# Shaping a nanobody against a VOC domain-containing protein

An aspartate stands out on one loop of this target, a VOC domain-containing protein, possibly represented here by just one domain. The site around it includes other acidic residues, a pair of glycines and neighbouring helices and strands. The binder is a 120-residue nanobody. Every structure and binding effect described here is computed, not measured.

Target sequence: MQPHFTGTSLITDDVPALAAFYAAVLDADVEGGAPFARVLIPGAVLSFDSTQGMESMVPGAMAGAAGGGFTLEFQVTDVDARHERLLAQGIEILKPPTTQPWGRRSVWLRDPDGNIINLYQEA

Starting nanobody: QVQLQESGGGSVQAGGSLRLSCVASGSFSFFLKMDWYRQAPGKQRELVAGIYHRGITKYGDFVKGRFTISRDNAKNTVYLQMDSLKPEDTAVYYCAARELLSRYDTETYWGHGTQVTVSS

In silico complex, binder last:
């Protein structure tokens, strides 16, 4: 049986702030609080865990953790409309909506922790 | 520790309407899921409606469009608008809130309930 990718958890020092950011950016509902939260989106679980919660689950997990490049990628219906909402929310845009030669249109931004997000629309 | 206080219950004739309110207070999570449950004498407690922080809702099958849950996050208040009431809706209605304590642990807090009585 092939592995099934079920989601990712962002480890953060401010769970409510990060969860609220993603709820607003993705226009998605949210549940949880200061120790743990999740955003309600289809397809996979996007959750937010405190450093303390991560250490409680796996002692020592945060020791030696290095910042490493990854992107979080979300398909949306209308990247340009989304971009307008992001600007109205005061969110810093890394790269404005740009269409690639193969037709994908992407906007790039950072979350409050500096993680890179791609919101994209297929042609 | 979440404290929940229901209000708006009472007696009404069949076909009538009531609006229940539940105010949450105390030390609690930022993104509570809020629910209404009901319990008639001799019956088990059952979900009436639930609502997430940004407004996604769920309803028990028996509701069939007659009730509407809503919330006002600025007031930490959830509402249940009950229309087309039937005698079978007579029950104590309880507000509940769910808090995520960790990846695997949750806590549910309950109000004391408010009586709804629907006369034929």
């Amino acid at each position: 049986m092939q592995p099934h990718f079920t989601g990712t958890s962002l480890i953060t020092d401010d769970v409510p702030a990060l969860a609220a950011f993603y709820a607003a950016v993705l226009d998605a509902d949210v549940e949880g609080g200061a120790p743990f939260a999740r955003v309600l989106i289809p397809g996979a679980v996007l959750s937010f865990d405190s450093t303390q919660g991560m250490e409680s689950m796996v002692p020592g997990a945060m020791a030696g953790a290095a910042g490493g490049g990854f992107t979080l990628e979300f398909q949306v219906t209308d990247v340009d409309a989304r971009h307008e909402r992001l600007l109205a929310q005061g969110i810093e845009i890394l790269k404005p909506p740009t269409t690639q030669p193969w037709g994908r249109r992407s906007v790039w931004l950072r979350d409050p922790d500096g993680n890179i997000i791609n919101l994209y629309q297929e042609a | 520790q979440v404290q929940l206080q229901e209000s708006g219950g009472g007696s009404v004739q069949a076909g009538g309407s009531l609006r229940l309110s539940c105010v949450a207070s105390g030390s609690f999570s930022f993104f509570l899921k809020m629910d209404w449950y009901r319990q008639a004498p001799g019956k088990q407690r059952e979900l009436v409606a639930g609502i997430y922080h940004r407004g996604i809702t769920k309803y028990g099958d028996f509701v069939k469009g007659r009730f509407t849950i809503s919330r006002d996050n600025a007031k930490n208040t959830v509402y249940l608008q009950m229309d087309s009431l039937k005698p079978e809706d007579t029950a104590v209605y309880y507000c509940a809130a769910r808090e995520l304590l960790s990846r695997y642990d949750t806590e549910t807090y309950w109000g004391h309930g408010t009586q709804v009585t629907v006369s034929s």

Numbering runs sequentially along each chain and follows no antibody scheme. Mutations are always in the binder, whose recognition loops are CDR1, CDR2 and CDR3. Each variant is built from and compared with the incumbent, the best design so far.

## L to A at position 101

Problem: Is L to A at position 101, in CDR3, likely to harm binding?

Solution: Yes, likely very harmful. Binder L101 only grazes target P35, yet with alanine no reliable complex emerges. So light a contact does not explain the result; the leucine may support its own loop. The starting design remains the incumbent.

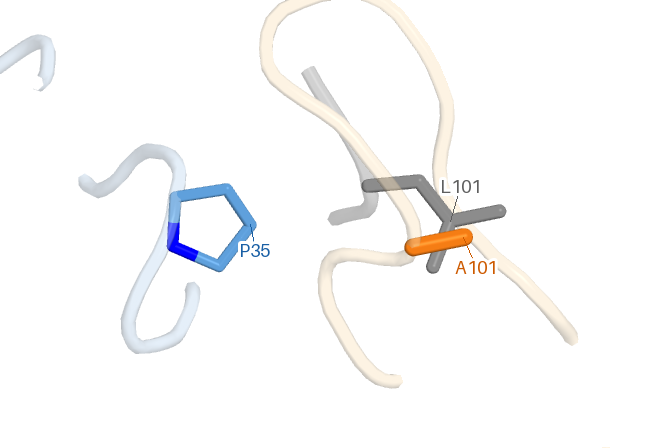
L to A at position 101 near target P35, overlaid on the incumbent's pose, with the old side chain gray, the new one orange and target residues blue. In every panel, a dashed line is a polar contact in that particular model; the text goes by what most predictions agree on, which may be fewer bonds.

## G to F at position 55

Problem: Does binding get worse or better with G to F at position 55, in CDR2?

Solution: Much worse, most likely. The backbone of binder G55 hydrogen-bonds to target D29, and the variant finds no dependable placement. Glycine permits turns that other residues resist, so phenylalanine may distort or crowd this one. The glycine stays.

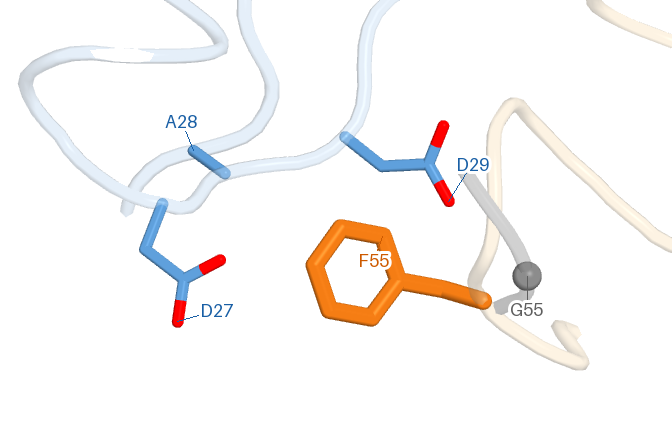
G to F at position 55, overlaid on the incumbent's pose, with target D27, A28 and D29.

## Y to E at position 52

Problem: Briefly, what does Y to E at position 52, in CDR2, mean for binding?

Solution: A severe predicted impairment. Binder Y52 rests against target D29, E31 and L40, while the variant's pose is uncertain. Glutamate removes a broad ring and would bring negative charge near acidic residues, both plausible costs. The mutation is dropped.

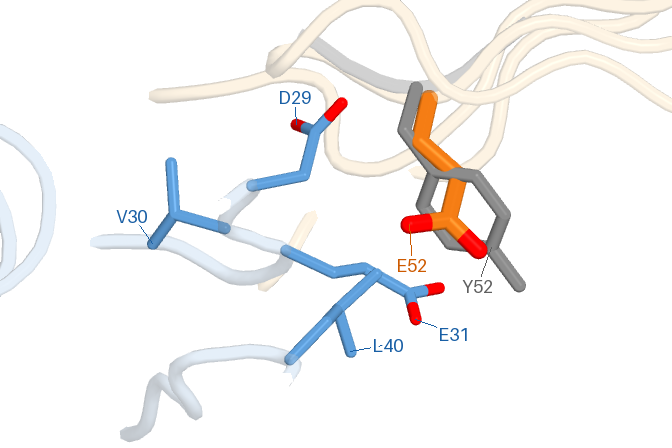
L40, D29, V30 and E31 of the target around Y to E at position 52, overlaid on the incumbent's pose.

## L to A at position 100

Problem: What does L to A at position 100, in CDR3, do to the strength of the complex?

Solution: It is predicted to weaken it greatly. Binder L100 nestles among target E31, G32, F36 and R38, and without it no convincing pose appears. Alanine is probably too short to fill that space. The incumbent stands.

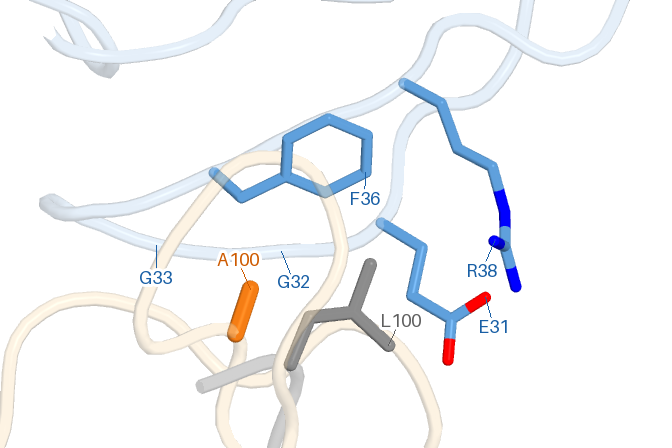
L to A at position 100, overlaid on the incumbent's pose, with target E31, G32, F36 and R38.

## S to Q at position 29 and I to S at position 56

Problem: With S to Q at position 29 (CDR1) and I to S at position 56 (CDR2), does the variant bind less well than the incumbent?

Solution: No, it is predicted to bind better. Binder S56 keeps the isoleucine's backbone hydrogen bond and packing with target D29, and adds a side-chain hydrogen bond. A hydroxyl is a natural partner for a carboxylate. Binder S29 brushes target G32 and G33, whereas its replacement, Q29, makes no consistent contact; binder F30 now reaches target G33.

The new hydrogen bond is an appealing explanation, but neither mutation is tested alone. Both enter the new incumbent.

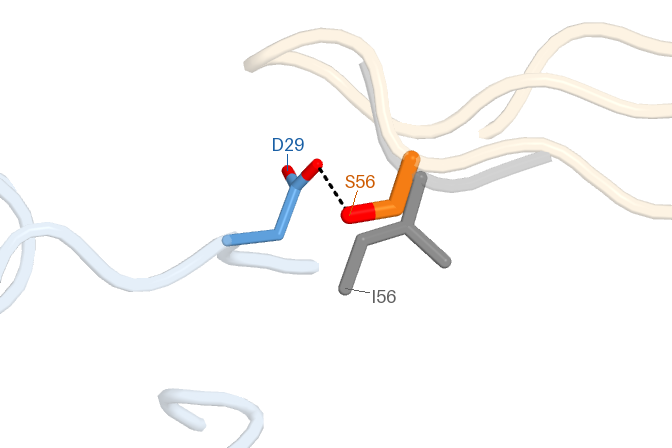
I to S at position 56 beside target D29.

## F to N at position 30

Problem: Is binding impaired by F to N at position 30, in CDR1?

Solution: Not at all; the prediction is that it is enhanced. Binder F30 lies against target P16, G33 and A34, and asparagine retains only P16. Meanwhile, binder Q29 settles against target G32 and G33 and hydrogen-bonds to the backbone of A34. Removing the ring may give that glutamine room. This variant becomes the incumbent.

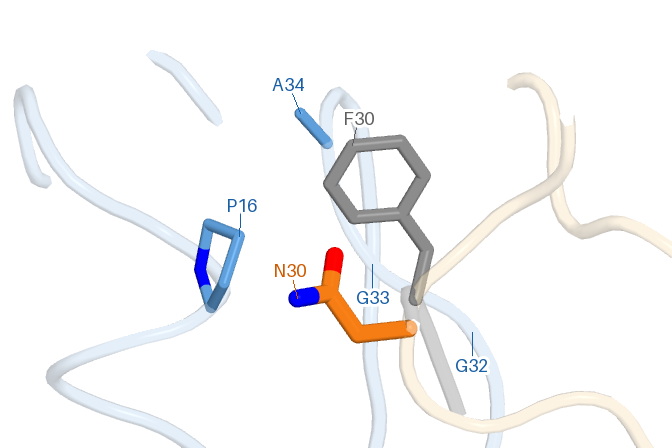
F to N at position 30 with target P16, G32, G33 and A34.

## L to P at position 100

Problem: Is L to P at position 100 likely to harm binding?

Solution: Yes, likely very harmful. Proline still meets target E31, G32 and F36 but misses A37 and R38, which the incumbent's leucine reaches. Binder N30 gains a backbone hydrogen bond with target G32, while binder Q29 loses its bond to target A34 and binder K33 leaves target E31. Proline's short, rigid ring probably fills the space poorly. Leucine stays.

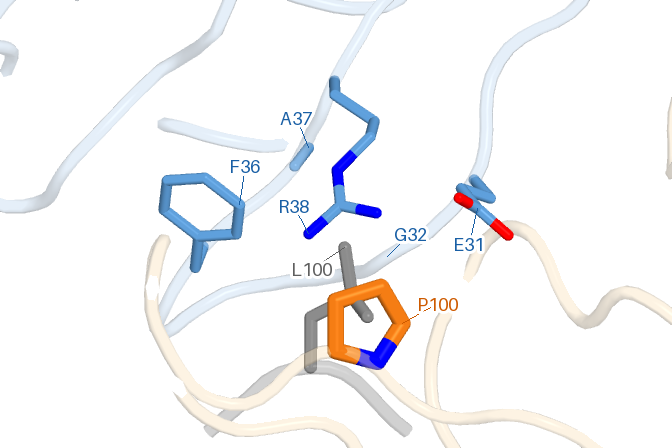
L to P at position 100 with target E31, G32, F36, A37 and R38.

## Y to T at position 52 and R to K at position 98

Problem: Does binding get worse or better with Y to T at position 52 and R to K at position 98, in CDR3?

Solution: Much worse, most likely. Binder T52 touches and hydrogen-bonds to target D29 but gives up the tyrosine's contacts with E31 and L40. Binder K98, like arginine, forms a salt bridge with target E31 near the positive R38.

Binder H53 and R54 lose their backbone bonds to target D29, and H53 leaves target V30, although binder N30 gains a backbone bond with target G32. The missing ring may unsettle CDR2, but lysine could share the blame. Neither mutation is kept.

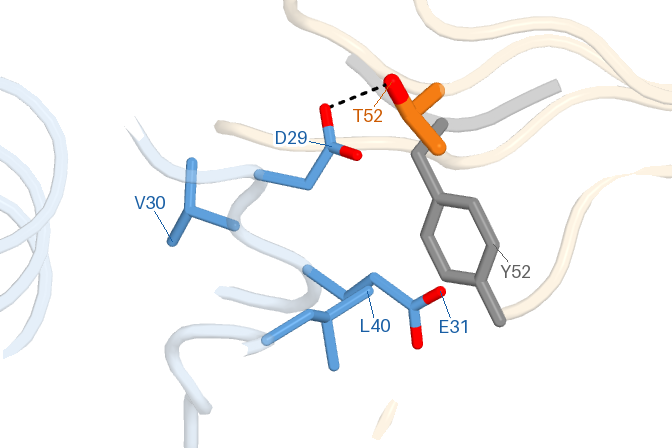
Y to T at position 52 with target D29, V30, E31 and L40.

## H to Y at position 53 and R to T at position 103

Problem: Briefly, what do H to Y at position 53 (CDR2) and R to T at position 103 (CDR3) mean for binding?

Solution: They impair it, by prediction. Binder Y53 preserves histidine's backbone bond to target D29 and contact with V30. Binder R103 leans on target F36 and forms a salt bridge with D49, whereas threonine merely skims F36. Binder Q29 also loses its bond to target A34, and binder L100 leaves target A37. The lost salt bridge is a plausible cause, though it is not isolated. The incumbent stands.

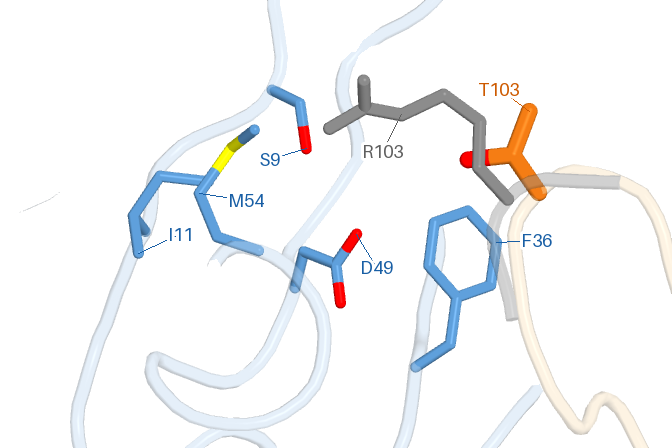
R to T at position 103 with target S9, I11, F36, D49 and M54.

## H to R at position 53

Problem: What does H to R at position 53 do to the strength of the complex?

Solution: It is expected to weaken it greatly. Histidine's contacts with target D29 and V30 vanish, and arginine finds no lasting partner. The links from binder Q29 to target A34 and binder L100 to target A37 go too. Since tyrosine preserves the local contacts, a ring may fit here better than a long charged chain, despite the acidic surroundings. Histidine stays.

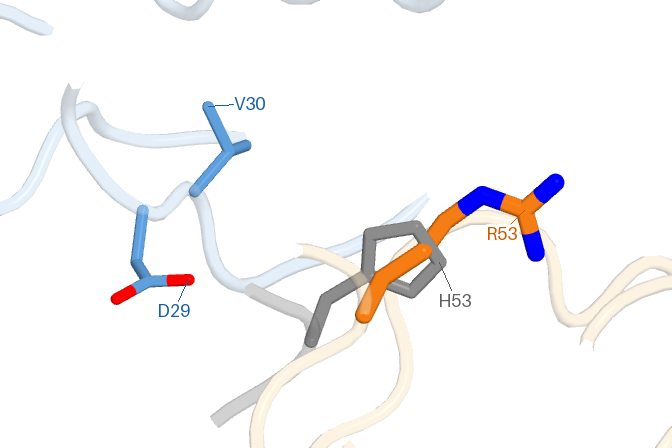
H to R at position 53 with target D29 and V30.

## R to M at position 98

Problem: With R to M at position 98, does the variant bind less well than the incumbent?

Solution: Yes, far less well in the prediction. Methionine only grazes target E31, with which arginine forms a salt bridge, and binder Q29 loses its hold on target G32, G33 and A34. The bridge appears to be worth more than any relief from repulsion by target R38. Arginine stays.

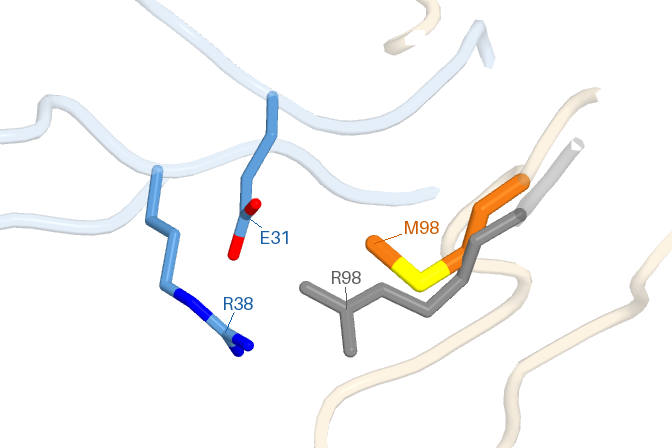
R to M at position 98 with target E31 and R38.

## Y to K at position 52 and L to N at position 100

Problem: Is binding impaired by Y to K at position 52 together with L to N at position 100?

Solution: Yes, severely, according to the prediction. No trustworthy pose replaces the tyrosine's contacts with target D29, E31 and L40 or the leucine's with the patch around target F36. Lysine offers a complementary charge but no ring, and asparagine puts a polar group where leucine fits. Either could be responsible, and both are dropped.

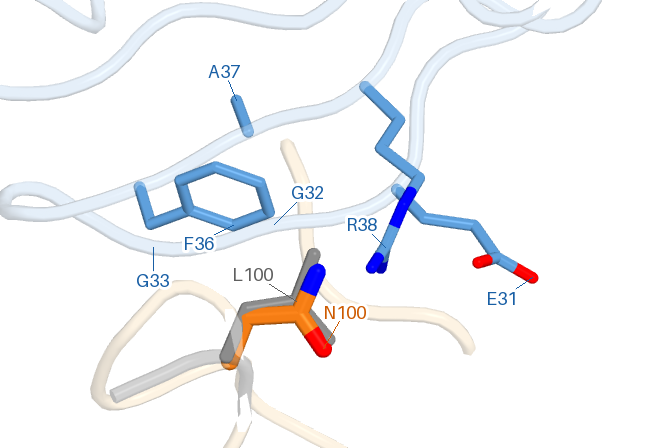
L to N at position 100 with target E31, G32, F36, A37 and R38.

## L to Y at position 101

Problem: Is L to Y at position 101 likely to harm binding?

Solution: Yes, likely very harmful. The incumbent's L101 lightly touches target P35 and F36, and the tyrosine variant cannot be placed reliably. Again the contacts explain little. With both a smaller and a larger residue faring poorly, leucine may help shape CDR3, and it is retained.

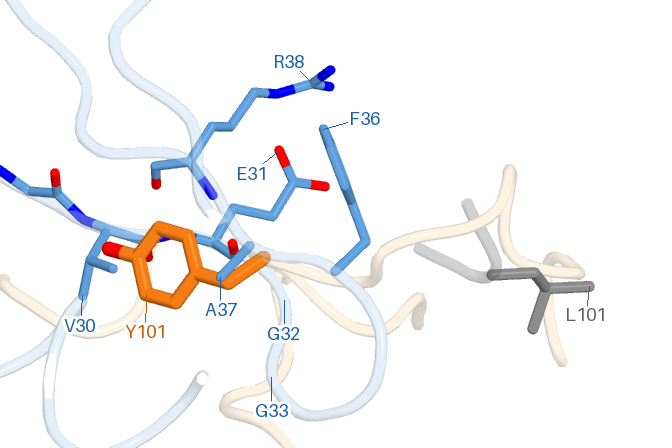
L to Y at position 101, overlaid on the incumbent's pose, with target D29 to G33 and F36 to R38.

## S to D at position 56 and Y to H at position 104

Problem: Does binding get worse or better with S to D at position 56 and Y to H at position 104, in CDR3?

Solution: Much worse, most likely. In the incumbent, binder S56 hydrogen-bonds to target D29 and binder Y104 rests on target M57; the variant has no credible pose. Aspartate may repel target D29, and histidine offers methionine a smaller, more polar ring. Their effects cannot be separated, and neither is kept.

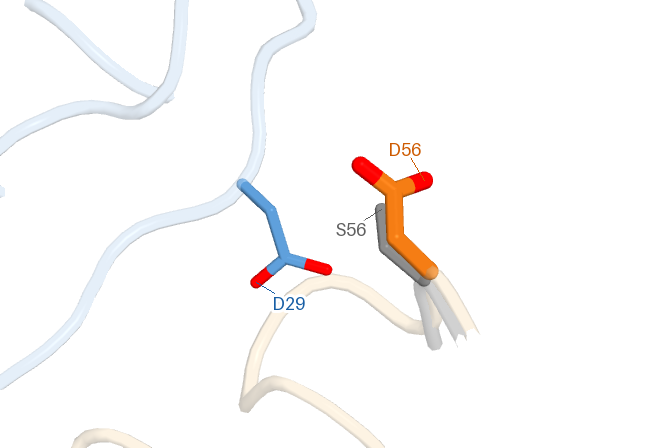
S to D at position 56, overlaid on the incumbent's pose, with target D29.

## N to G at position 30

Problem: Briefly, what does N to G at position 30 mean for binding?

Solution: A predicted impairment. Glycine loses asparagine's contact with target P16 and just brushes G32 and G33. Binder Q29 trades its contacts with those glycines and its side-chain bond to target A34 for a backbone bond with A34. Asparagine may be a useful middle size, reaching target P16 without crowding its neighbour. It stays.

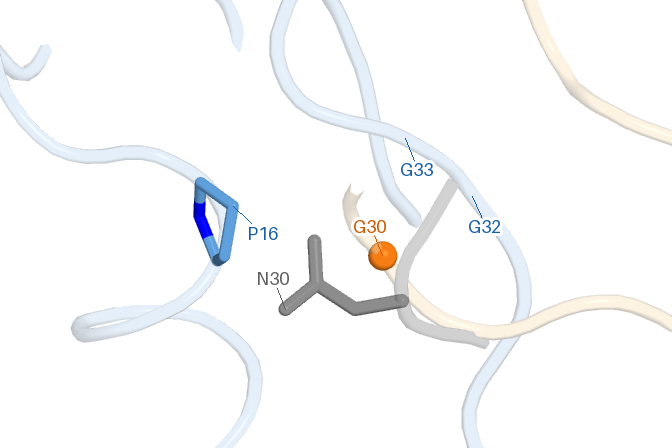
N to G at position 30 with target P16, G32 and G33.

## L to M at position 100 and S to Y at position 102

Problem: What do L to M at position 100 and S to Y at position 102, both in CDR3, do to the strength of the complex?

Solution: They are predicted to weaken it. Methionine keeps leucine's contacts except target A37. Where binder S102 skims target F36, tyrosine spreads across P35, F36, D49, G53 and M57, hydrogen-bonding to D49 and the backbone of G53.

However, binder Y104 loses target M57, and binder Q29 loses target G33 and A34. The new ring may displace useful contacts, although methionine could also be the cost. The incumbent stands.

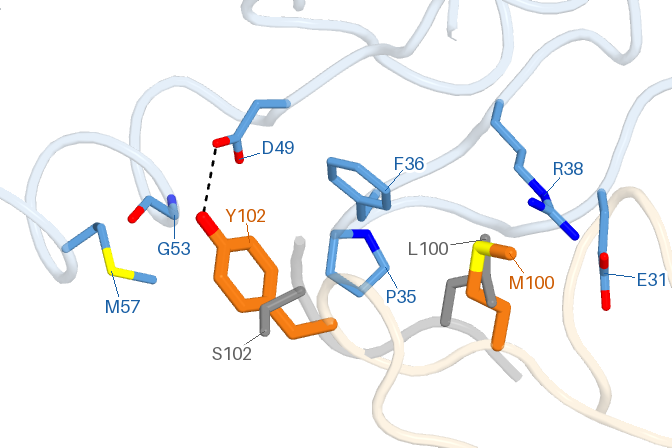
L to M at position 100 and S to Y at position 102 with target E31, P35, F36, R38, D49, G53 and M57.

## Y to S at position 52 and R to K at position 98

Problem: With Y to S at position 52 and R to K at position 98, does the variant bind less well than the incumbent?

Solution: Yes, it is predicted to bind far less well. Serine hydrogen-bonds to target D29 but lacks tyrosine's packing, and this time lysine fails to hold target E31. Binder Q29, K33 and H53 also lose their respective links to target A34, E31 and D29. The ring may help organise this region, but lysine's share is again unknown. Neither mutation is kept.

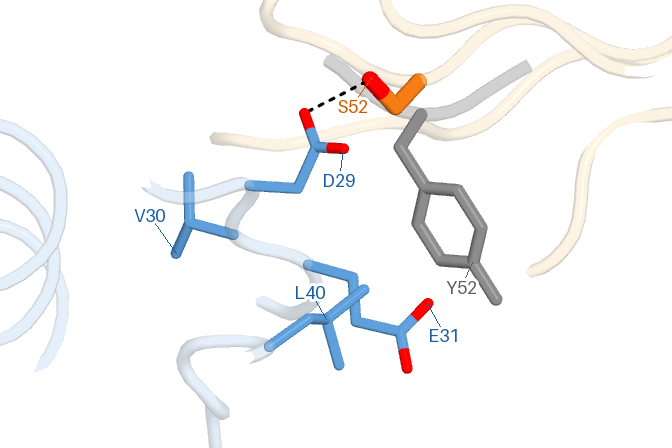
Y to S at position 52 with target D29, V30, E31 and L40.

## What this target wants

The best design carries S to Q at position 29, F to N at position 30 and I to S at position 56. Its modelled interface is confident, and it is predicted to bind far better than the starting nanobody.

Final nanobody: QVQLQESGGGSVQAGGSLRLSCVASGSFQNFLKMDWYRQAPGKQRELVAGIYHRGSTKYGDFVKGRFTISRDNAKNTVYLQMDSLKPEDTAVYYCAARELLSRYDTETYWGHGTQVTVSS

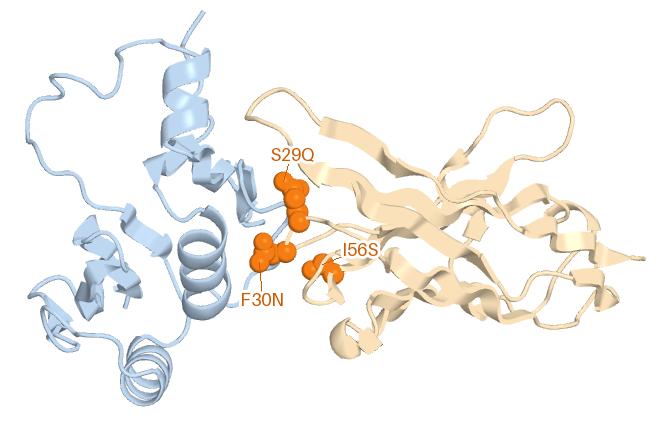
The whole final complex, with the target pale blue, the binder pale orange and side chains that differ from the start as orange spheres.

The predictions favor a CDR2 that surrounds target D29 with backbone hydrogen bonds from binder positions 53 to 56. That goes with tyrosine at 52, a ring such as histidine at 53, glycine at 55 and a small hydroxyl at 56. They also favor binder arginines facing the other acids: R98 with target E31, R103 with target D49 and, though never varied, R54 with target D27.

In CDR3, they favor leucine at both 100 and 101, with Y104 against target M57. In CDR1, a modest side chain at 30 meets target P16 while binder Q29 reaches the target's glycine pair and A34. Binder F31, also never varied, lies across target P16, A20 and V30 to G32.

The predictions argue against placing acids near target D29 and E31, adding bulk at binder position 55, shortening the leucines or removing the salt bridges. Extra contacts at one position can come with losses elsewhere, so each mutation is best judged across the whole interface.